Designing an antibody Fv against polyhydroxyalkanoic acid synthase

The target is polyhydroxyalkanoic acid synthase from Burkholderiales, possibly a single domain of it: MSDVKFSQAHTLGLEKARELAKQWAEDSAKKMGLECKHTEGADQDTITFERMGVNGLMTVTGTSFDLDVKLGMMMKAFKPMIESEIAKNLGRIIDKASGKA

The starting Fv, with VH and VL each numbered sequentially: VH: DVQLQESGPSLVKPSQTLSLTCSVTGDSITSSAWSWIRKFPGNRLEYMGFVLFDGSTFYNPSLKSRISITRDTSKNQYYLDLNSVTTEDTATYYCANFLKYYWGQGTLVTVSA VL: DIVLTQSPATLSVTPGNSVSLSCRASQSVSKLLHWYQQKSHESPRLLIKYASTLESGIPSRFSGSGSGTDFTLSINSVETEDFGMYFCQQISFFSSTFGGGTKLEIK

A model of the two together, with the target as the first chain:
């Protein structure tokens, strides 16, 4: 059961969405000290990321980003701040790529 | 029950490193998160950064590479180092618990030639 | 950075009257906003967390409301011990910020 769920529709297509997800994952890994693994597929990608207290899975399709995060006990207290950072950062990247200001 | 106490010099010269200690009693710094916050003359507050329960650090980008927060878990203390200070770094410095909102009493540090 | 604008900068009030203090964020912070009081020569004291949750031990004459970009701290029937500085803080994992403060003073 996930502690944080985030889902964002887009119209970018898989190749563009993949590039954005890679950038998002790299930035997040540096900020949070995460280990990330990106697996590319024909119709979708998955990105797993983990550190002590955080385990996440992003699914990237041609039309959506879907993120599920599980938090360890000591990280649950930071859930609202983690949710806010995810929404802000991913939303900004998607808006910029789709031409929104 | 939880008490935080700042200690360190009250006067630092420009271009030097400002170094402060926060001593914590009543809770372990290997839990929660532990912050530094400063108040400038004129009552403006600035959040500087924190050290997480596992030793990870998170800093306000406005302080860029000048800030370092470290800890010594055997002493239950955490530290602030702020490099290359100027008179604009004159402030009252507080240590605080990020999640439980306990604050130290604050210590005034003046940066002056 | 998210800028928090507090208004008014100074609010003069006669004890017993009620007041409202404003905090406006430059972009949405959802409900991740805290309110603090700081009296002379004291550390900040948390009053309201997450926009509207009253901190334990804080008198019920304090209340908070708002979400997104507009937040209000209300003090019903101001008492003499309420005079001092009030700050809002947006809660961010990497770059939390504070408002410029409102000074509440006796009229």
């Amino acid at each position: 059961m996930s502690d944080v769920k985030f889902s964002q529709a887009h119209t970018l297509g898989l190749e563009k969405a993949r590039e954005l997800a890679k950038q998002w994952a790299e930035d997040s890994a540096k900020k949070m000290g995460l280990e990330c693994k990106h697996t590319e597929g024909a119709d979708q990608d998955t990105i797993t990321f983990e550190r002590m207290g955080v385990n996440g899975l992003m699914t990237v399709t041609g039309t959506s980003f879907d993120l599920d995060v599980k938090l360890g006990m000591m990280m649950k207290a930071f859930k609202p701040m983690i949710e806010s950072e995810i929404a802000k950062n991913l939303g900004r990247i998607i808006d910029k790529a789709s031409g929104k200001a | 029950d939880v008490q935080l106490q700042e200690s360190g010099p009250s006067l630092v010269k420009p271009s030097q490193t400002l170094s402060l200690t926060c001593s914590v009693t009543g809770d372990s710094i290997t839990s929660s998160a532990w912050s530094w916050i400063r108040k400038f003359p004129g009552n403006r507050l600035e959040y500087m950064g924190f050290v997480l329960f596992d030793g990870s650090t998170f800093y306000n980008p406005s302080l860029k590479s000048r800030i370092s927060i470290t800890r010594d878990t055997s002493k239950n203390q955490y530290y602030l180092d702020l490099n290359s200070v100027t008179t604009e770094d004159t402030a009252t410095y507080y240590c605080a618990n990020f999640l439980k909102y306990y604050w130290g009493q604050g210590t005034l540090v003046t940066v002056s030639a | 950075d998210i800028v928090l604008t507090q208004s008014p900068a100074t609010l003069s009030v006669t004890p017993g009257n009620s007041v409202s203090l404003s905090c406006r964020a430059s972009q949405s912070v959802s409900k991740l906003l805290h309110w603090y009081q700081q009296k002379s020569h004291e550390s900040p004291r948390l009053l309201i967390k997450y926009a509207s949750t009253l901190e334990s031990g804080i008198p019920s004459r304090f209340s908070g409301s708002g979400s997104g970009t507009d937040f209000t701290l209300s003090i019903n029937s101001v008492e003499t011990e309420d005079f001092g500085m009030y700050f809002c803080q947006q809660i961010s994992f990497f770059s939390s910020t504070f408002g410029g403060g409102t000074k509440l003073e006796i009229k």

Every structure here is a model, and every binding outcome is a prediction drawn from such models rather than a measurement.

Problem: The first step pairs VH L99F with VL Y50F. VH L99, in CDR-H3, rests against target A77 and F78, while VL Y50, in CDR-L2, only grazes target P80 and M81. How does the pair fare?

Solution: It is predicted to diminish binding sharply, so the starting design remains the parent sequence. The variant has no reliably modelled position on the target. A larger ring at VH 99 may crowd the target helix, but the effects of the two swaps cannot be separated.

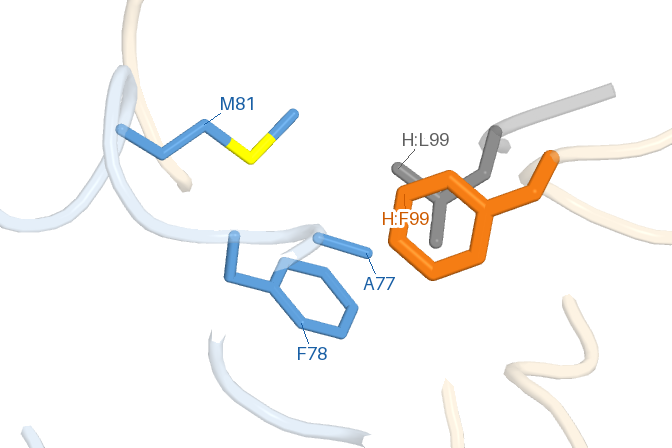
VH L99F is shown with the old side chain in gray, the new one in orange, and target A77, F78 and M81 in blue. Here and below, any dashes link polar atoms that lie close in one sampled model; the discussion ignores those that don't recur across predictions.

Problem: VL F93, in CDR-L3, lies against target M32, F78 and M81. What does VL F93R do?

Solution: Predicted binding is greatly diminished, and the swap is dropped. No dependable complex emerges. The likely cause is that arginine brings a charge among nonpolar side chains, which cannot compensate for the water it must shed.

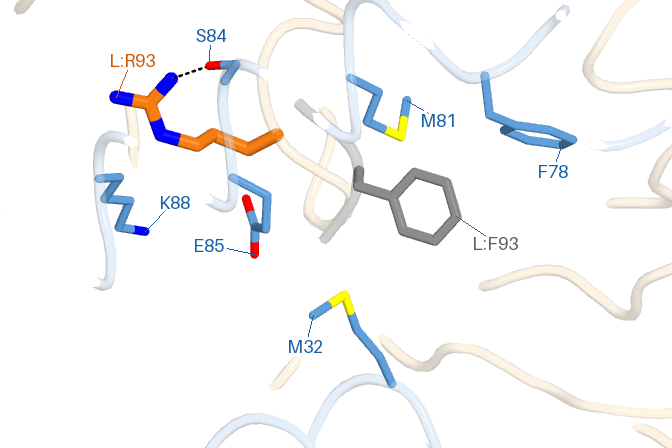
VL F93R appears with target M32, F78, M81, S84, E85 and K88.

Problem: Next door, VL F94 contacts target K31, M32 and E85. What follows from VL F94E?

Solution: This swap is predicted to diminish binding severely, and the parent sequence stands. The variant cannot be placed with confidence. Although glutamate could in principle pair with target K31, losing the ring's broad packing surface probably matters more, and target E85 may repel the new charge.

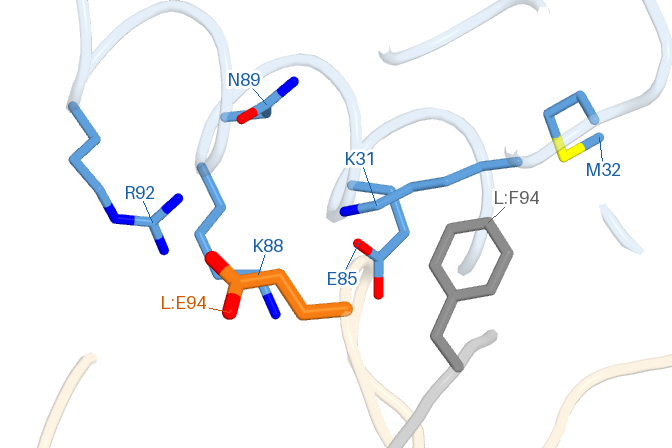
VL F94E is laid onto the parent's pose near target K31, M32 and E85.

Problem: VH S56, in CDR-H2, forms a hydrogen bond with target R51. How does VH S56L compare?

Solution: It is predicted to boost binding and enters the parent sequence. Leucine gives up the hydrogen bond and settles against target M32, while VH F53 gains contact with target M52. VH F58 leaves target M32, and VL S92 loses its hydrogen bond to target E85. Nonpolar packing on the methionines plausibly outweighs these losses, since hydrogen bonds near the surface must compete with water.

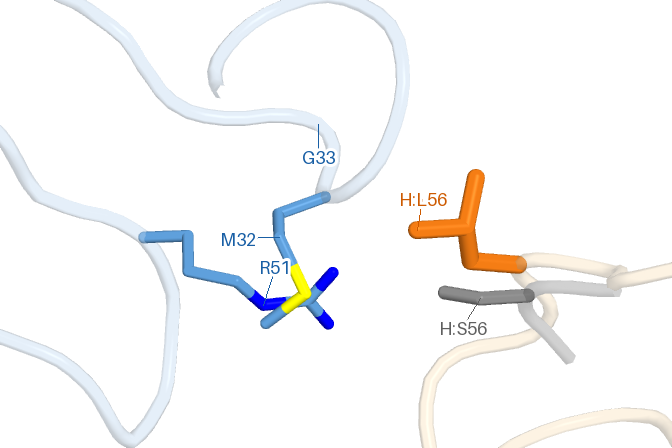
VH S56L is shown beside target M32, G33 and R51.

Problem: In CDR-H3, VH F98 touches target F78 and M81, and VH L99 touches target A77 and F78. What happens when VH F98Y and VH L99V are made together?

Solution: The pair boosts predicted binding, and both swaps are carried forward. VH Y98 keeps target F78 but not M81, and VH V99 keeps both of leucine's partners. A compact valine may fit the helix more comfortably, but the contacts do not explain the gain, and neither swap can take the credit alone.

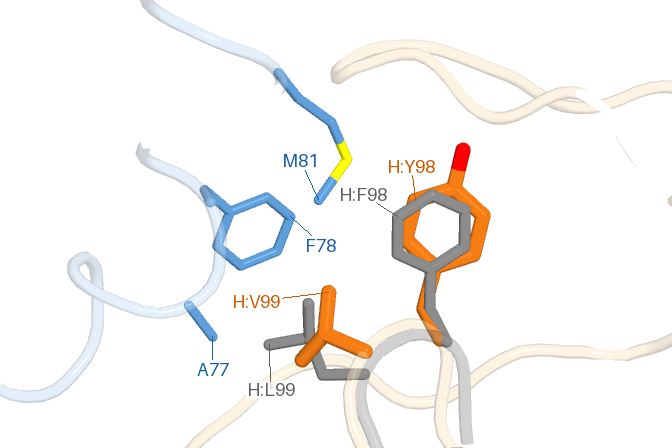
VH F98Y and VH L99V appear with target A77, F78 and M81.

Problem: VL S92, in CDR-L3, now only brushes target M81. What is the effect of VL S92G?

Solution: Binding is predicted to stay about level, so the parent sequence keeps serine. Glycine also just skims target M81, and VL F93 picks up a contact with that residue. The serine side chain seems to contribute little at this stage.

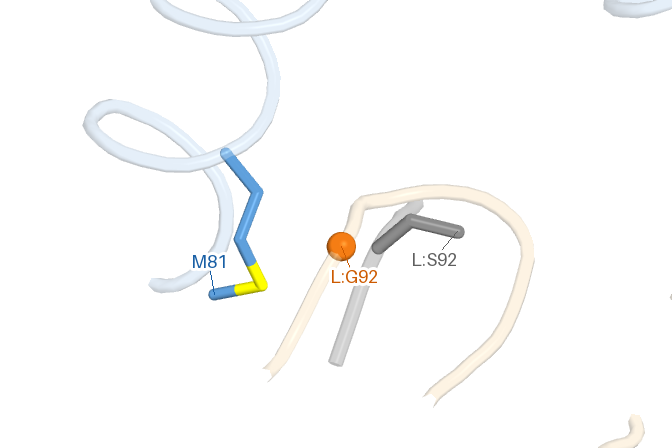
VL S92G is drawn next to target M81.

Problem: The ring of VL F94 still lies along target K31, M32 and E85. How does VL F94P fare?

Solution: Proline is predicted to diminish binding markedly and is discarded. It makes no lasting contact with the target. Elsewhere, VH L56 gains packing with target M32 relative to the current parent, VH Y98 and VL F93 reach target M81, and VL F93 loses target M75. As with glutamate, the missing ring is the likely cost, and proline may also distort the loop.

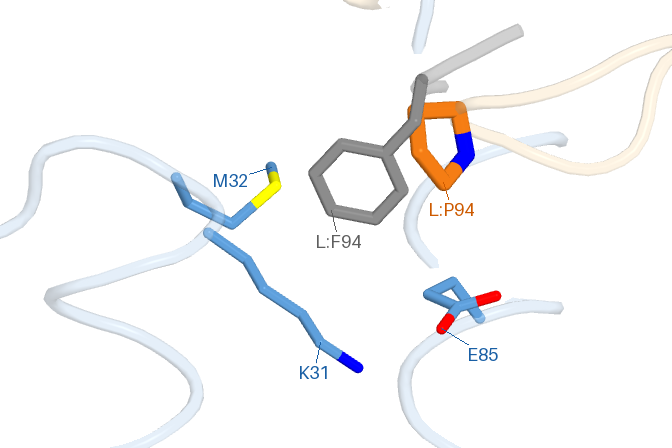
VL F94P is shown with target K31, M32 and E85.

Problem: VH F50, in CDR-H2, sits against target F78. What comes of adding a hydroxyl through VH F50Y?

Solution: This step is predicted to boost binding, and VH Y50 joins the parent sequence. Tyrosine meets target F78 as phenylalanine does, so the contacts leave the gain unexplained. The hydroxyl may suit a partly exposed spot while the ring preserves the aromatic packing.

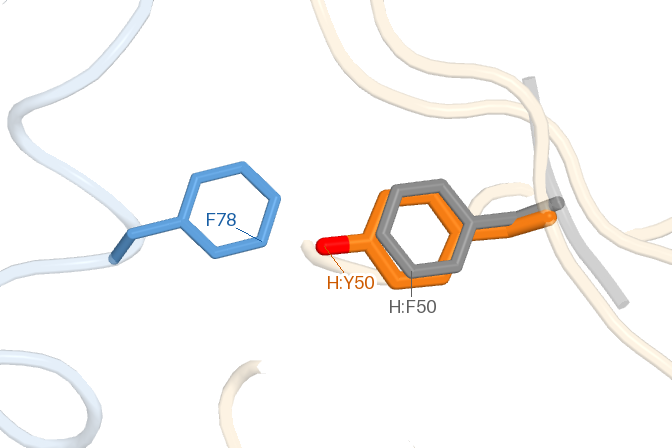
VH F50Y appears beside target F78.

Problem: VH A33, in CDR-H1, also touches target F78. What does VH A33W do?

Solution: Modelled binding is heavily diminished, so alanine stays. Tryptophan reaches target M75 as well as F78, but VH S31 loses target M74 and VH L52 loses target F78. The bulky ring probably wedges its neighbours away from the target, so one residue's added contact comes at the expense of the wider fit.

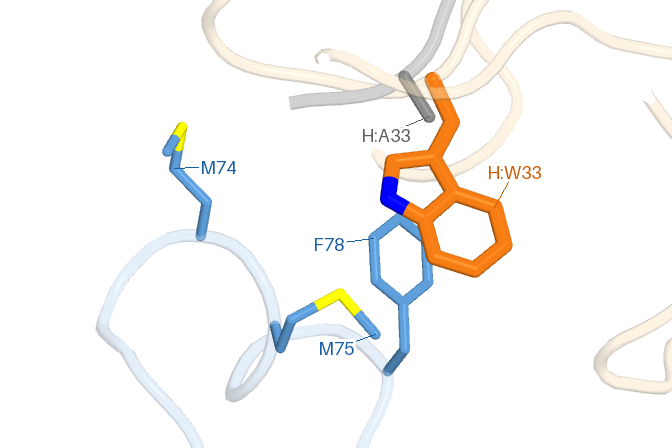
VH A33W is drawn with target M74, M75 and F78.

Problem: VL L32, in CDR-L1, and VL Y50, in CDR-L2, both now rest on target P80. What results from combining VL L32Y with VL Y50F?

Solution: Together they are predicted to diminish binding steeply, and neither is kept. Both new rings contact target P80, and VL Y32 also forms a hydrogen bond to its backbone and touches target S84. These contacts do not account for the loss. VL Y50F has now appeared in two unfavorable pairs, but never alone, so its share is unknown.

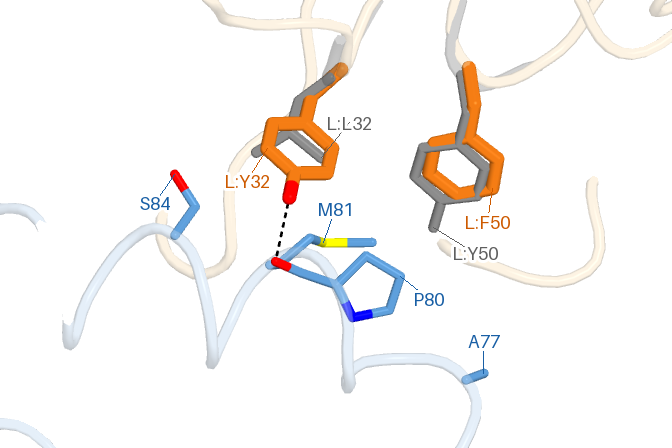
VL L32Y and VL Y50F are shown near target A77, P80, M81 and S84.

Problem: VH T30, in CDR-H1, has only glancing contact with target M74. How does VH T30I compare?

Solution: Predicted binding hardly moves, and the parent sequence is unchanged. Isoleucine likewise scarcely reaches target M74, and VH S31 loses its contact there. The position is probably too peripheral for added nonpolar surface to become buried.

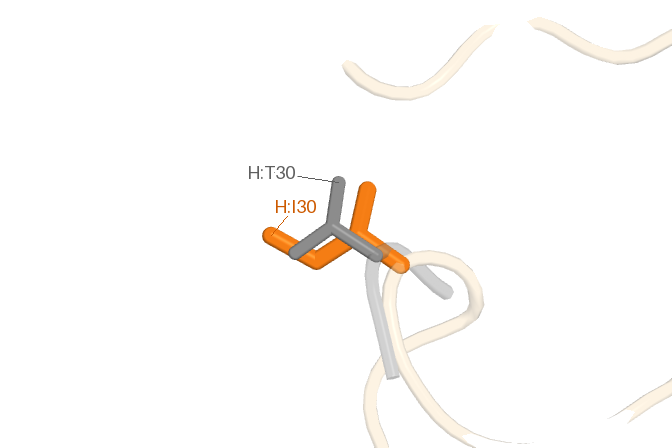
VH T30I is shown with no target residue close enough to draw.

Problem: VH L52, in CDR-H2, presses against target F78. What follows from VH L52E?

Solution: The swap is predicted to diminish binding drastically, and leucine is retained. Modelling yields no trustworthy arrangement of the complex. Burying a carboxylate against the face of a nonpolar ring is likely to be costly, and the leucine's packing is given up as well.

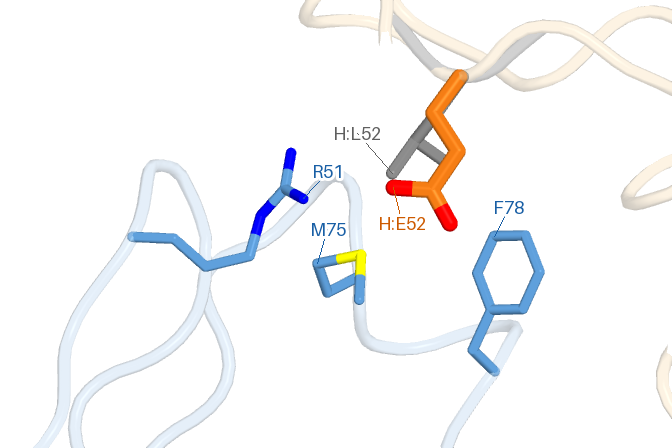
VH L52E is laid onto the parent's pose beside target R51, M75 and F78.

Problem: VL F93 now nestles among target M32, M75, F78 and I82. What is the effect of VL F93M?

Solution: Methionine is predicted to leave binding much the same, and the parent sequence keeps phenylalanine. The new side chain holds target M32, F78 and I82 but not M75. Taken with the arginine result, this suggests that the site needs a sizeable nonpolar group, which need not be aromatic.

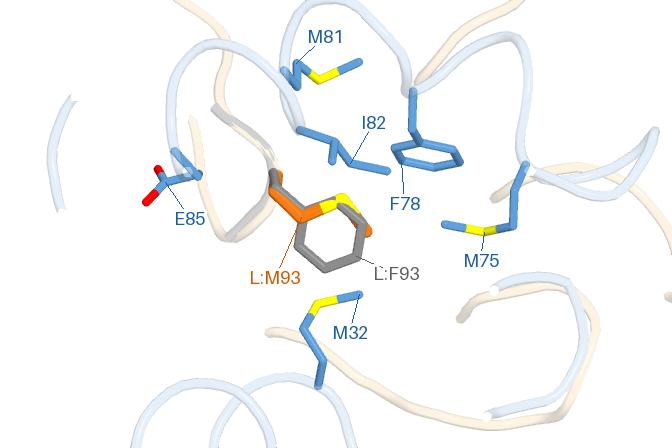
VL F93M appears among target M32, M75, F78, M81, I82 and E85.

Problem: VL I91, in CDR-L3, leans on target M81. What happens with VL I91V?

Solution: No clear change in binding is predicted, so isoleucine stays. Valine still reaches target M81, which suggests that isoleucine's extra carbon adds little.

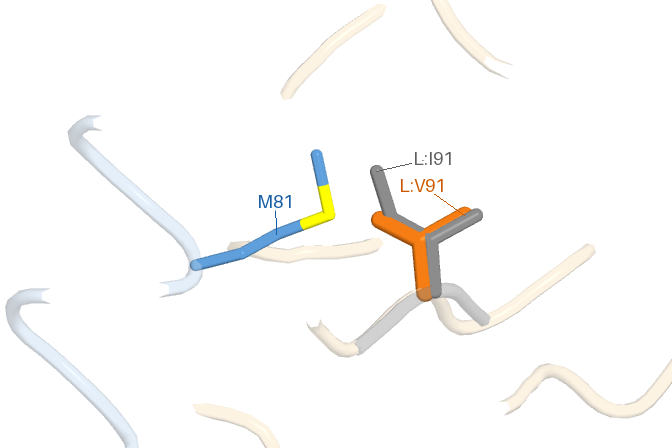
VL I91V is drawn beside target M81.

Problem: VH D54, in CDR-H2, forms a salt bridge with target R51 and touches target M52. How does VH D54T fare?

Solution: It is predicted to diminish binding strongly and is set aside. Threonine keeps the contact with target M52, but the salt bridge disappears and VH F53 loses its own hold on that methionine. The charge pair probably both attracts the target strand and positions this loop.

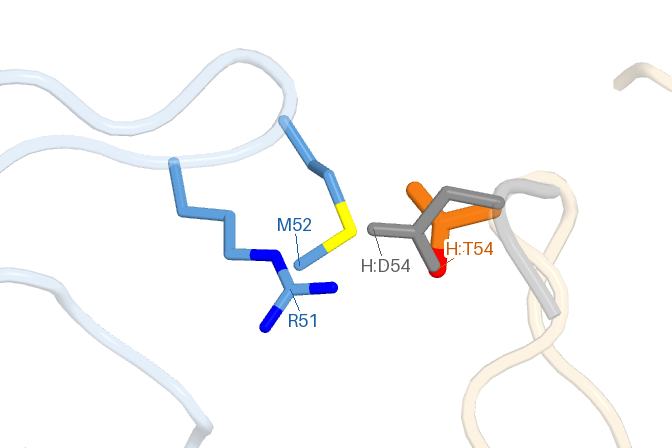
VH D54T is shown with target R51 and M52.

Problem: VH S31, in CDR-H1, contacts target M74. What does VH S31R do?

Solution: Binding is expected to hold roughly steady, and the swap is not adopted. Arginine touches target M74 too. At this edge of the interface its charge can presumably stay in water, at little cost or benefit.

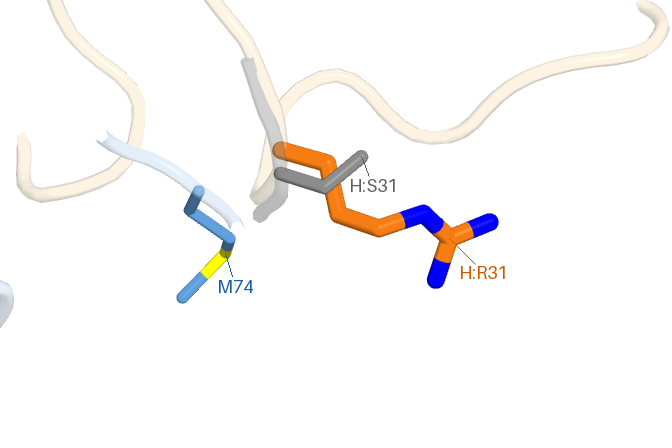
VH S31R appears next to target M74.

Problem: With VH D54 still paired with target R51 and touching target M52, what comes of VH D54H?

Solution: Histidine greatly diminishes predicted binding, so aspartate remains. The variant finds no convincing position on the target. Histidine and threonine differ in size and shape but both lack a negative charge, which points to the salt bridge as the likely requirement.

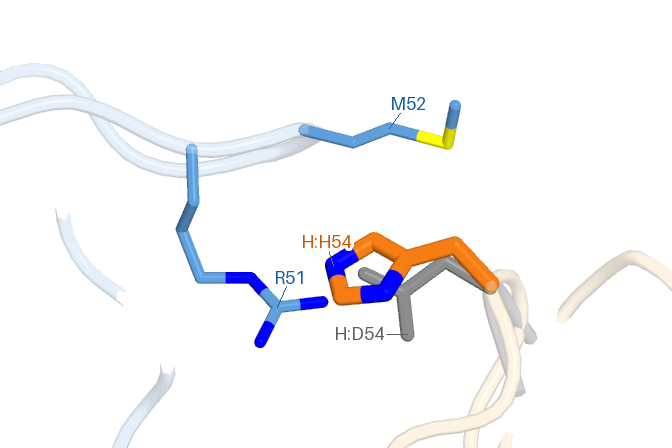
VH D54H is laid onto the parent's pose near target R51 and M52.

The best design carries VH F50Y, S56L, F98Y and L99V with VL unchanged, a combination predicted to boost binding greatly over the start. Its sequence is: VH: DVQLQESGPSLVKPSQTLSLTCSVTGDSITSSAWSWIRKFPGNRLEYMGYVLFDGLTFYNPSLKSRISITRDTSKNQYYLDLNSVTTEDTATYYCANYVKYYWGQGTLVTVSA VL: DIVLTQSPATLSVTPGNSVSLSCRASQSVSKLLHWYQQKSHESPRLLIKYASTLESGIPSRFSGSGSGTDFTLSINSVETEDFGMYFCQQISFFSSTFGGGTKLEIK

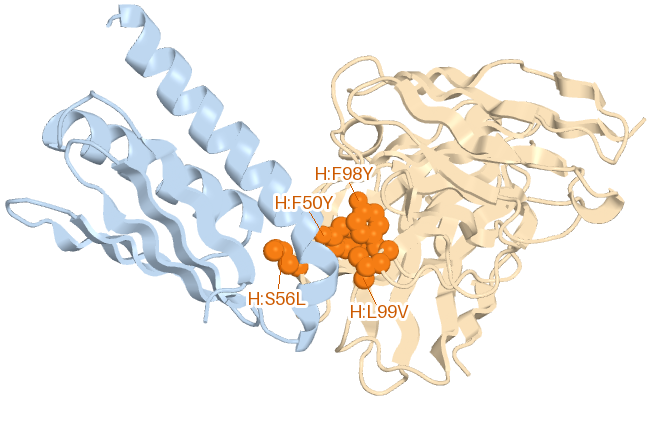
The whole final complex shows the target in pale blue, the binder in pale orange, and the side chains that differ from the start as orange spheres.

The predictions favor a close, largely nonpolar fit around target F78 and the nearby methionines. In the confidently modelled final interface, VH A33, Y50, L52, Y98 and V99 surround target F78 together with VL F93. The preferred side chains are small at VH 33, tyrosine at VH 50, nonpolar at VH 52, and phenylalanine or methionine at VL 93, with VH Y98 and V99 supported only as a pair. Around this core, the models favor leucine at VH 56 against target M32, phenylalanine at VL 94 along target K31, M32 and E85, and aspartate at VH 54 opposite target R51. VH F53 covers target M52, M74 and M75, while VL L32 and Y50 cover target P80.

VH 30, VH 31, VL 91 and VL 92 tolerate the swaps tried without a predicted gain. What the predictions disfavor is charge in the nonpolar core, bulk at VH 33, removal of the VL 94 ring or the VH 54 salt bridge, and either VH L99F or VL L32Y combined with VL Y50F.